The binder covers a patch of MoaD, a molybdenum cofactor biosynthesis protein from Prochlorococcus, where hydrophobic strand residues lie between polar loops and a short helix. It is a 94-residue minibinder that meets this surface with its first two helices and the loop joining them.

Target sequence: MESEKSNKIKVVLLSSIAEDLGWNEKFLTIEGSQMKVFSVWKLINSKLPQDNIIVSINQEITDMDAKINPNDEVAFMPMFTGG

Starting binder: PNAPPGTPLGQLQALAADNKAAFRLMLRLMDQLGGVPEADILRDMAILKRVIRRDLEDFMRENGATEGMREEVRKLFRELDELAEEYLRRHRAQ

Backbone model:
């Protein structure tokens, strides 16, 4: 058990977010304190608007305020406006 | 059927599996949202396939492409096409 400690999360970018940022998945180190999905988004991107982004933790849609734990998978997908 | 994980082919197979999982994740999230227009589904599938191909081609360029690796890439895209077709079939039936 101790040999498999992880302080990392997996970040998955989907569709146009992956294309715009130039990668589709990375492992990021999380550092102490209460990291939220929003914290990850700010770390990986300062240019794309937040209000059109669908986020998930471990394959379940959530929101930017959700807490992230070690070994979580966090994904970002564009939201479709006007349908 | 999997190559040893320490080999370039084994690493490509793991990368392909990760990319397939990302494609499945996109489909799952679109299901959770519901009501995503088919045009947006098709566009996002095409974009993600393009990104996936780029990542696998970058890996092969950096590690020396082999026929085994090319076979794995072809297999991956057949599987992505199958997932896409099944998803669209279900979406259109709604």
């Amino acid at each position: 058990m101790e040999s498999e400690k992880s302080n990392k999360i997996k970040v998955v970018l989907l569709s146009s977010i992956a294309e715009d940022l130039g990668w589709n998945e990375k492992f990021l180190t999380i550092e102490g304190s209460q990291m939220k999905v929003f914290s990850v988004w700010k770390l990986i991107n300062s240019k794309l608007p937040q209000d059109n982004i669908i986020v998930s933790i471990n394959q379940e849609i959530t929101d930017m305020d959700a807490k992230i734990n070690p070994n979580d998978e966090v994904a970002f997908m564009p939201m479709f406006t006007g349908g | 059927p999997n190559a040893p994980p320490g080999t370039p082919l084994g690493q490509l197979q793991a990368l392909a599996a990760d990319n397939k999982a990302a494609f499945r994740l996109m489909l799952r999230l679109m299901d959770q949202l519901g009501g995503v227009p088919e045009a947006d589904i098709l566009r996002d599938m095409a974009i993600l396939k393009r990104v996936i191909r780029r990542d696998l081609e970058d890996f092969m360029r950096e590690n020396g492409a082999t026929e085994g690796m090319r076979e794995e890439v072809r297999k991956l895209f057949r599987e992505l096409d199958e997932l896409a077709e099944e998803y669209l079939r279900r979406h259109r039936a709604q």

All structures and outcomes here are computed, so however plausible they look, none has been measured. Each step changes the best binder so far, called the reference.

## Step 1: R28->T and L33->V

Q: In binder helix 1, R28 packs against target Q59, hydrogen-bonds to its backbone and forms a salt bridge with E60. Binder L33 rests on target I54 and I61. Do R28->T and L33->V improve on the reference?

A: No, predicted binding is on par. T28 only grazes target Q59, and V33 only brushes target I54, I61 and M77. The thinner contacts don't explain why binding holds up.

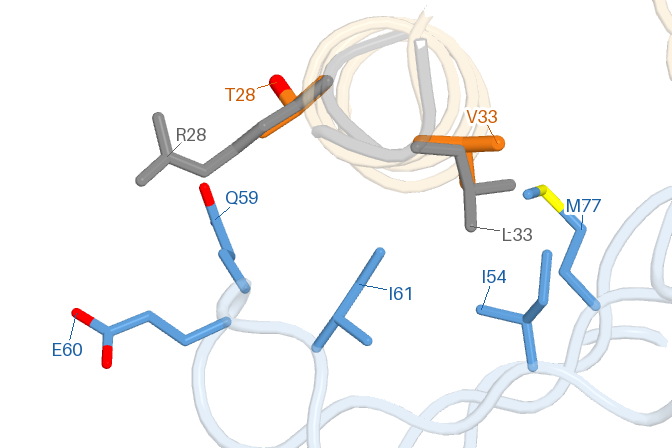
R28->T and L33->V near target I54, Q59, E60, I61 and M77, with old side chains gray, new ones orange and target residues blue. In every panel, a dashed line is a polar contact in that particular model; the discussion ignores those that don't recur across predictions.

## Step 2: R28->H

Q: If R28->H alone replaced the arginine that holds target Q59 and E60, would binding suffer?

A: No, it is predicted to hold steady. Histidine keeps the packing and backbone hydrogen bond at target Q59 but drops the salt bridge, which suggests that charge pair is dispensable.

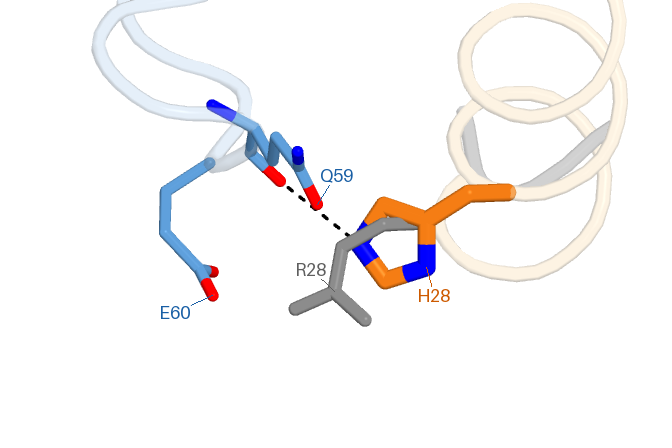
R28->H beside target Q59 and E60.

## Step 3: L12->F and M30->F

Q: In binder helix 1, L12 has no lasting target contact and M30 just reaches target M77. Does a variant with L12->F and M30->F outperform the reference?

A: Yes, it is predicted to, and it becomes the reference. F30 packs against target M77 and F80, binder Q32 gains contact with target E60, and F12 stays off the interface. An aromatic ring filling out a hydrophobic patch is the likely reason, though neither change is tested alone.

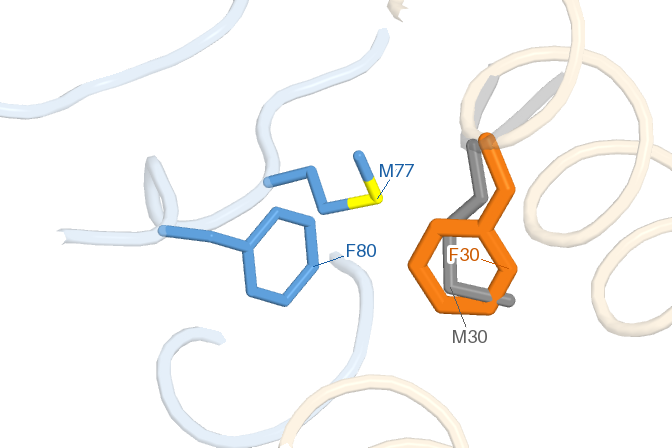
M30->F with target M77 and F80.

## Step 4: A22->K and V51->L

Q: Binder A22, in helix 1, skims target V12 and L14, while V51, in helix 2, sits against target A18 and E19. How would the binder fare with A22->K and V51->L?

A: Likely far worse than the reference. K22 packs on target V12, N24 and E25 and forms a salt bridge with E25, but L51 loses target A18 and binder N19 loses its hydrogen bond to target N24. Either larger side chain may crowd a close fit.

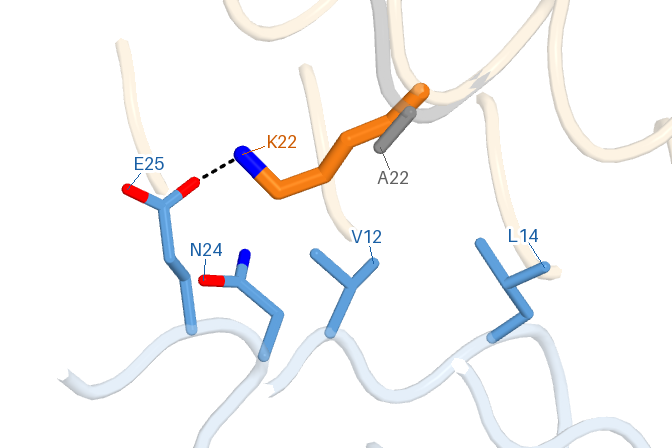
A22->K among target V12, L14, N24 and E25.

## Step 5: V36->I and D55->G

Q: V36, in the binder's loop, leans on target F80, and D55, in helix 2, hydrogen-bonds to target N24. After V36->I and D55->G, does the binder attach better?

A: No, it is predicted to attach much less well. Neither new residue keeps a stable contact, and binder P37 loses target G82. Isoleucine may fit the loop poorly, or glycine may loosen the helix.

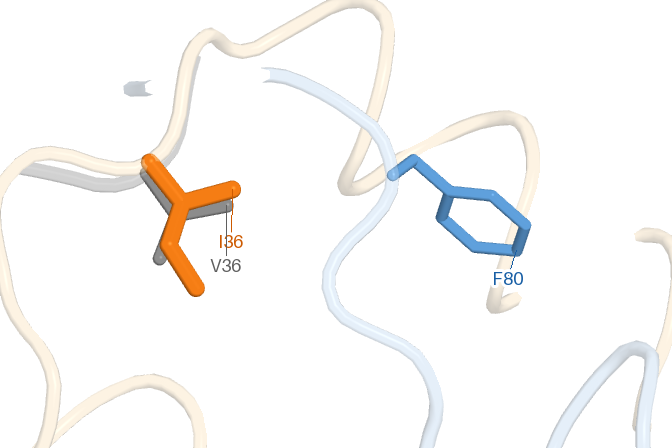
V36->I near target F80.

## Step 6: V51->A and R54->E

Q: Binder V51 packs against target A18 and E19, and R54, a turn further along helix 2, against target G22. Are V51->A and R54->E an improvement?

A: No, the prediction is a big step backward. A51 hardly reaches the target, and E54 puts a negative charge near target E19. Lost packing and repulsion could both contribute.

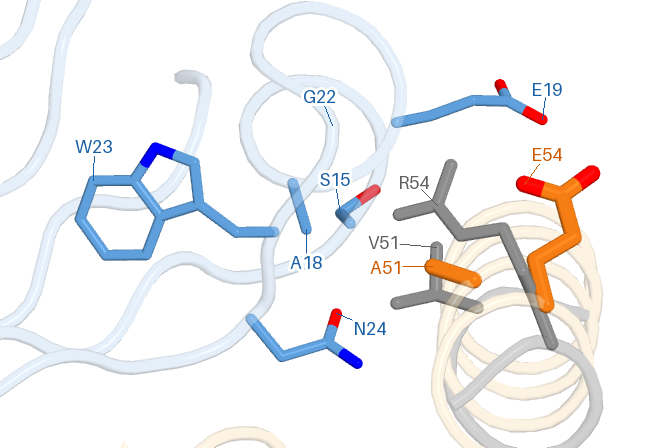
V51->A and R54->E facing target S15, A18, E19, G22, W23 and N24.

## Step 7: R28->Y

Q: If R28->Y put a tyrosine where arginine engages target Q59 and E60, would binding suffer?

A: Yes, predicted binding suffers badly. Y28 still packs on target Q59 but makes neither polar link. Binder L29 gains target I61, while binder Q32 loses target E60. Threonine also lacks those links and is tolerated in step 1, so the bulky ring may be part of the trouble.

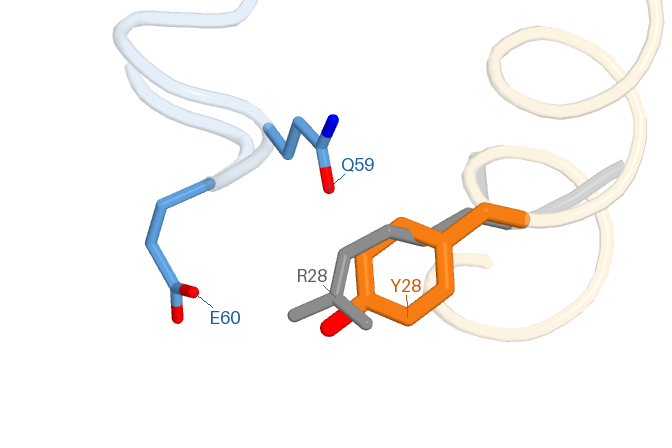
R28->Y beside target Q59 and E60.

## Step 8: L33->Q

Q: Binder L33 now nestles against target I54, I61 and F80. Does L33->Q outperform the reference?

A: No, it is predicted to underperform. Q33 keeps only target I54, and binder D55 loses its hydrogen bond to target N24. A polar amide probably suits this greasy spot poorly.

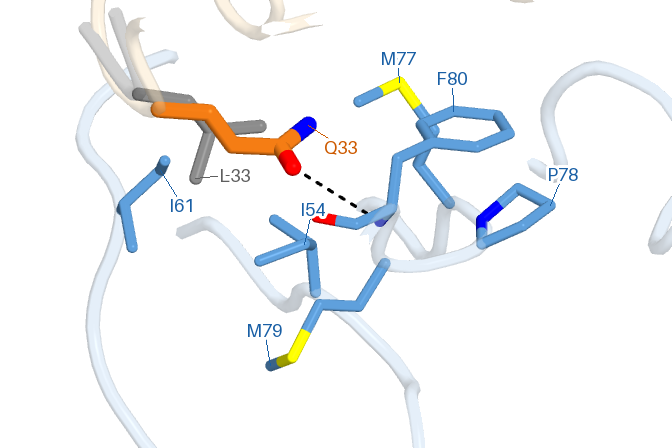
L33->Q among target I54, I61, M77, P78, M79 and F80.

## Step 9: D44->L

Q: In binder helix 2, D44 hydrogen-bonds to target S15 and packs against S15 and F80. How would the binder fare with D44->L?

A: Likely far worse. The modelled complex has no reliable arrangement, so new contacts cannot be read. Leucine cannot hydrogen-bond through its side chain, which suggests the link to target S15 matters.

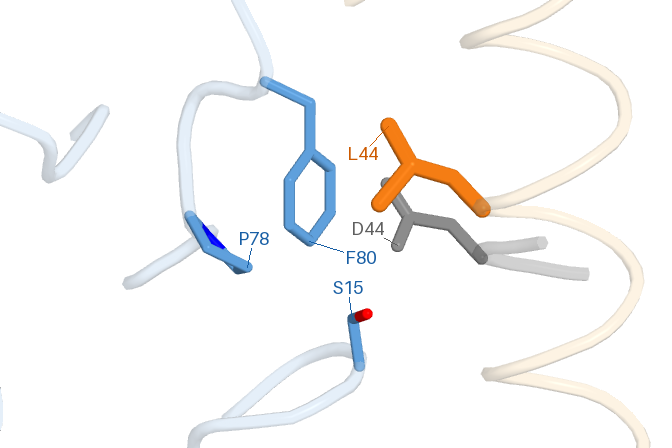
D44->L near target S15, P78 and F80.

## Step 10: L33->E

Q: After L33->E replaces the leucine lying on target I54, I61 and F80, does the binder attach better?

A: No, it is predicted to attach far less well. As with glutamine, only target I54 stays in contact and the bond from binder D55 to target N24 goes. The steeper drop fits the added cost of burying a charge.

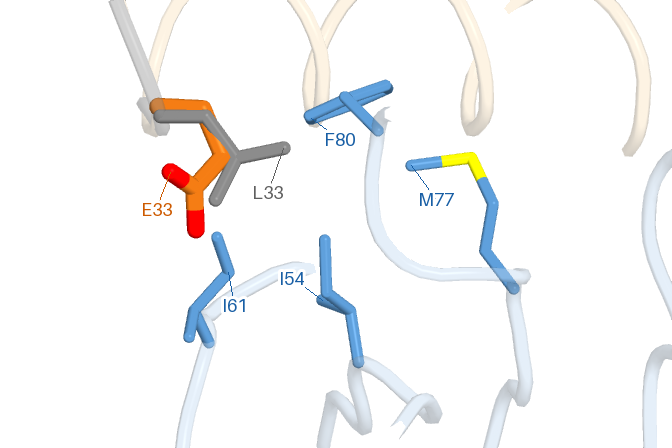
L33->E among target I54, I61, M77 and F80.

## Step 11: R28->A

Q: Is R28->A, which trims the side chain touching target Q59 and E60, an improvement?

A: No, it's a predicted step backward. A28 makes no lasting contact. The position seems to need some reach toward target Q59, although tyrosine shows that contact alone is not enough.

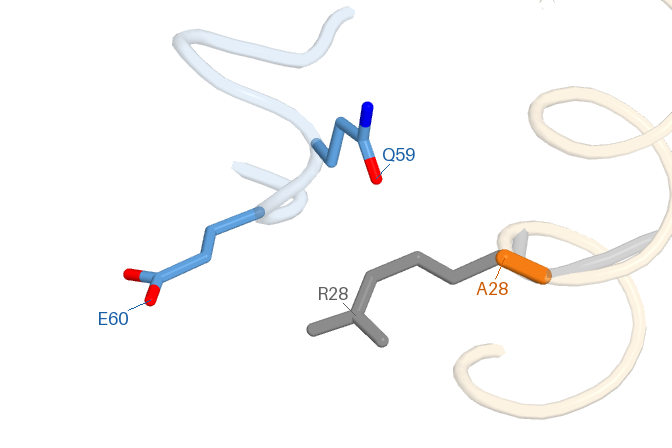
R28->A beside target Q59 and E60.

## Step 12: L48->Q

Q: L48, in binder helix 2, only grazes target L14 and S15. If L48->Q were made, would binding suffer?

A: No, predicted binding actually improves, and this becomes the reference. Q48 packs on target L14 and hydrogen-bonds to the backbone of S15, probably satisfying a polar group that leucine cannot.

Other contacts shift too. Binder V51 gains a backbone hydrogen bond to target N24, R54 bonds to the backbone of target E19, and L29 meets target I61. Binder D18 and Q32 lose their packing on target E25 and E60 respectively, and D55 loses its bond to target N24.

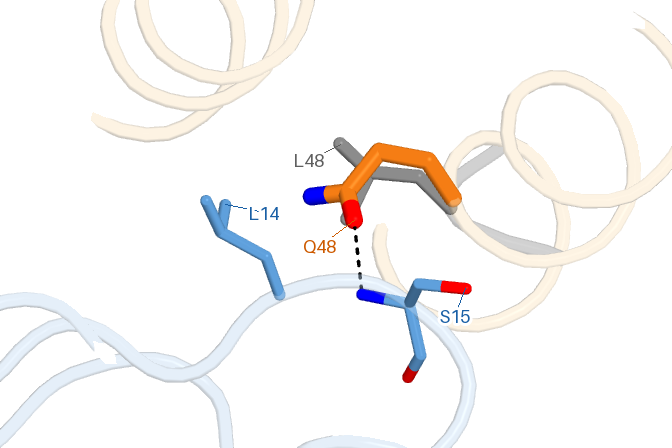
L48->Q with target L14 and S15.

## Step 13: D44->E and K75->R

Q: Binder D44 packs on and hydrogen-bonds to target S15, while K75, in helix 3, has no regular target contact. Does a variant with D44->E and K75->R outperform the reference?

A: No, they are predicted to perform alike. E44 keeps the hydrogen bond and packs on target F80, and R75 stays off the interface. Binder F30 regains target F80, while P37 loses it and I47 loses target S16 and E19. Keeping the S15 bond may be why glutamate passes where leucine does not.

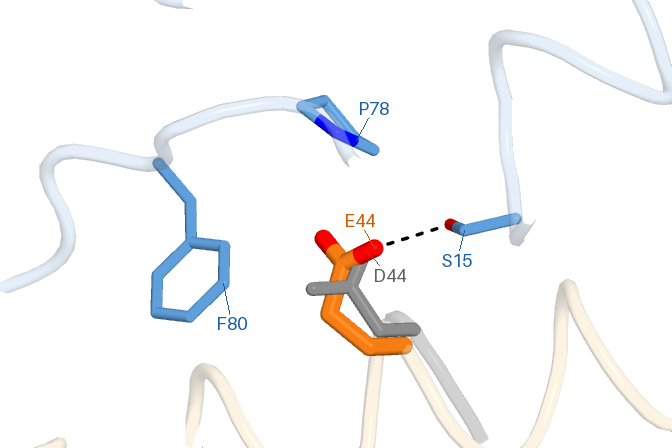
D44->E near target S15, P78 and F80.

## Step 14: D40->L

Q: D40, early in binder helix 2, lies against target F80. How would the binder fare with D40->L?

A: Likely on par with the reference. L40 also packs on target F80, while binder L29 loses target I61. A greasier side chain apparently adds little here.

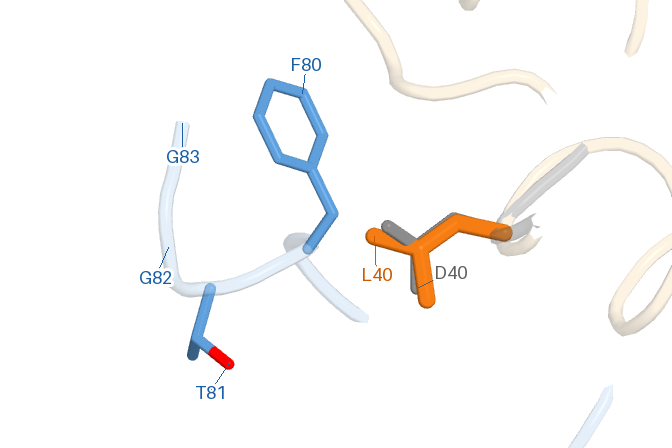
D40->L alongside target F80, T81, G82 and G83.

## Step 15: I47->A and I52->P

Q: In binder helix 2, I47 covers target S15, S16 and E19, and I52 just brushes target N24. After I47->A and I52->P, does the binder attach better?

A: No, it is predicted to attach much less well, and no trustworthy pose emerges. Alanine removes packing surface and proline tends to break helices, so either could be responsible.

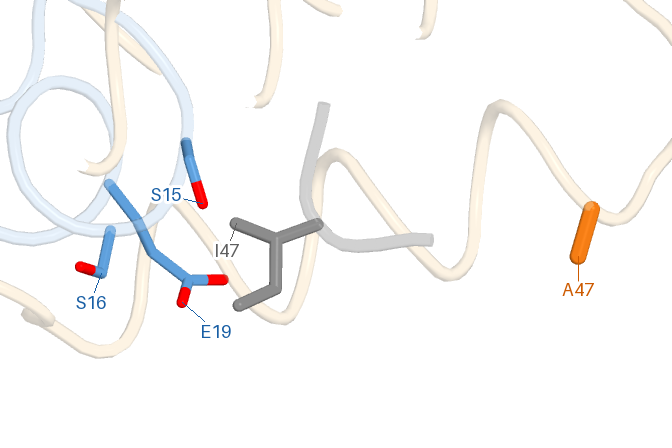
I47->A near target S15, S16 and E19, with the variant laid onto the earlier design's pose.

## Step 16: R50->K

Q: R50, in binder helix 2, forms a salt bridge with target E19. Is R50->K an improvement?

A: No, it is predicted to be on par. Lysine keeps the salt bridge, so either positive side chain seems to serve.

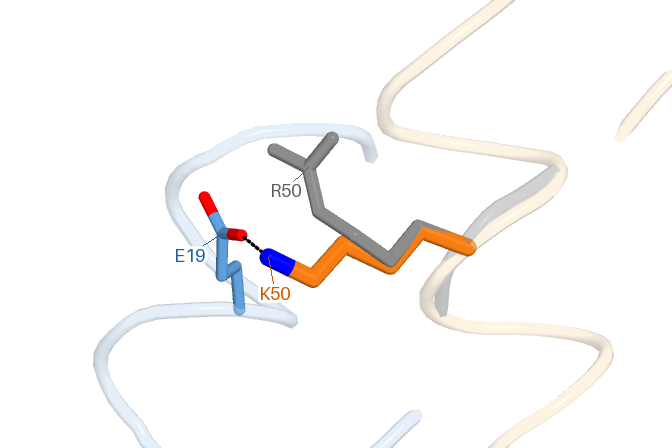
R50->K with target E19.

## Step 17: D40->R

Q: If D40->R reversed the charge of the binder residue lying against target F80, would binding suffer?

A: No, it is expected to hold steady. R40 keeps target F80 and adds hydrogen bonds to the backbone of target P78 and M79. Binder D18 regains target E25, while L29 loses target I61. The new bonds may merely replace bonds to water.

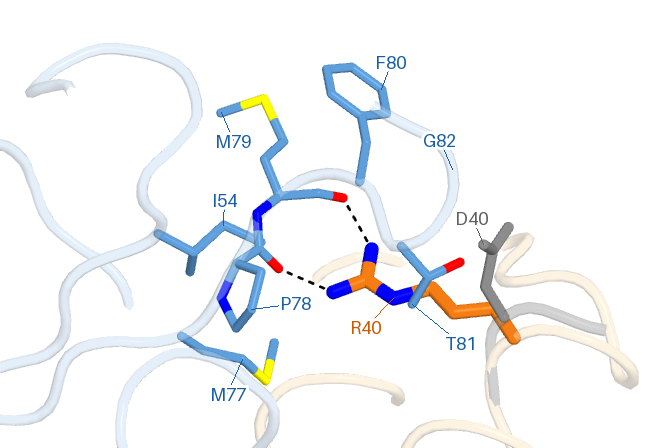
D40->R near target I54, M77, P78, M79, F80, T81 and G82.

## What this target wants

The best design comes from step 12 and carries L12->F, M30->F and L48->Q. It is predicted to bind far better than the start, with a confidently modelled interface.

Final binder: PNAPPGTPLGQFQALAADNKAAFRLMLRLFDQLGGVPEADILRDMAIQKRVIRRDLEDFMRENGATEGMREEVRKLFRELDELAEEYLRRHRAQ

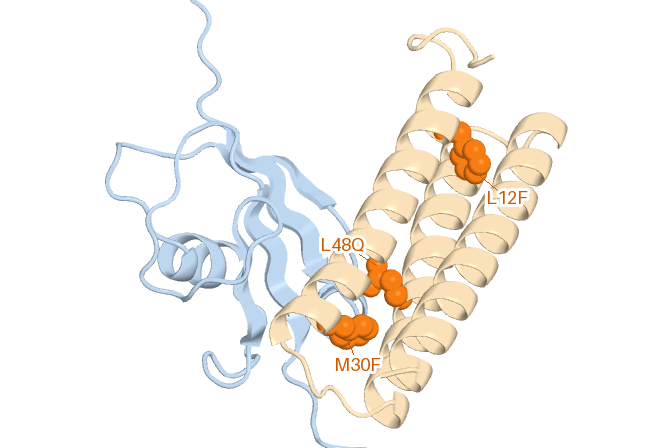
The whole final complex, with the target pale blue, the binder pale orange and side chains that differ from the start as orange spheres.

Along binder helix 1 and the loop, the predictions favor hydrophobic side chains over target L14, I54, I61, M77 and F80. L25, M26, L29, F30, L33 and V36 supply them, and position 33 does poorly with an amide and worse with an acid. At the edge, position 28 accepts arginine or histidine against target Q59, but not alanine or tyrosine.

Along helix 2, they favor hydrogen bonds to target S15, from an acid at binder position 44 and glutamine at 48, with a positive charge at 50 facing target E19. Position 40 tolerates acidic, basic or hydrophobic residues.

On the weaker evidence of paired changes, the predictions also favor keeping binder A22 small and retaining V36, I47, V51 and R54, while avoiding an acid near target E19 and glycine or proline within helix 2.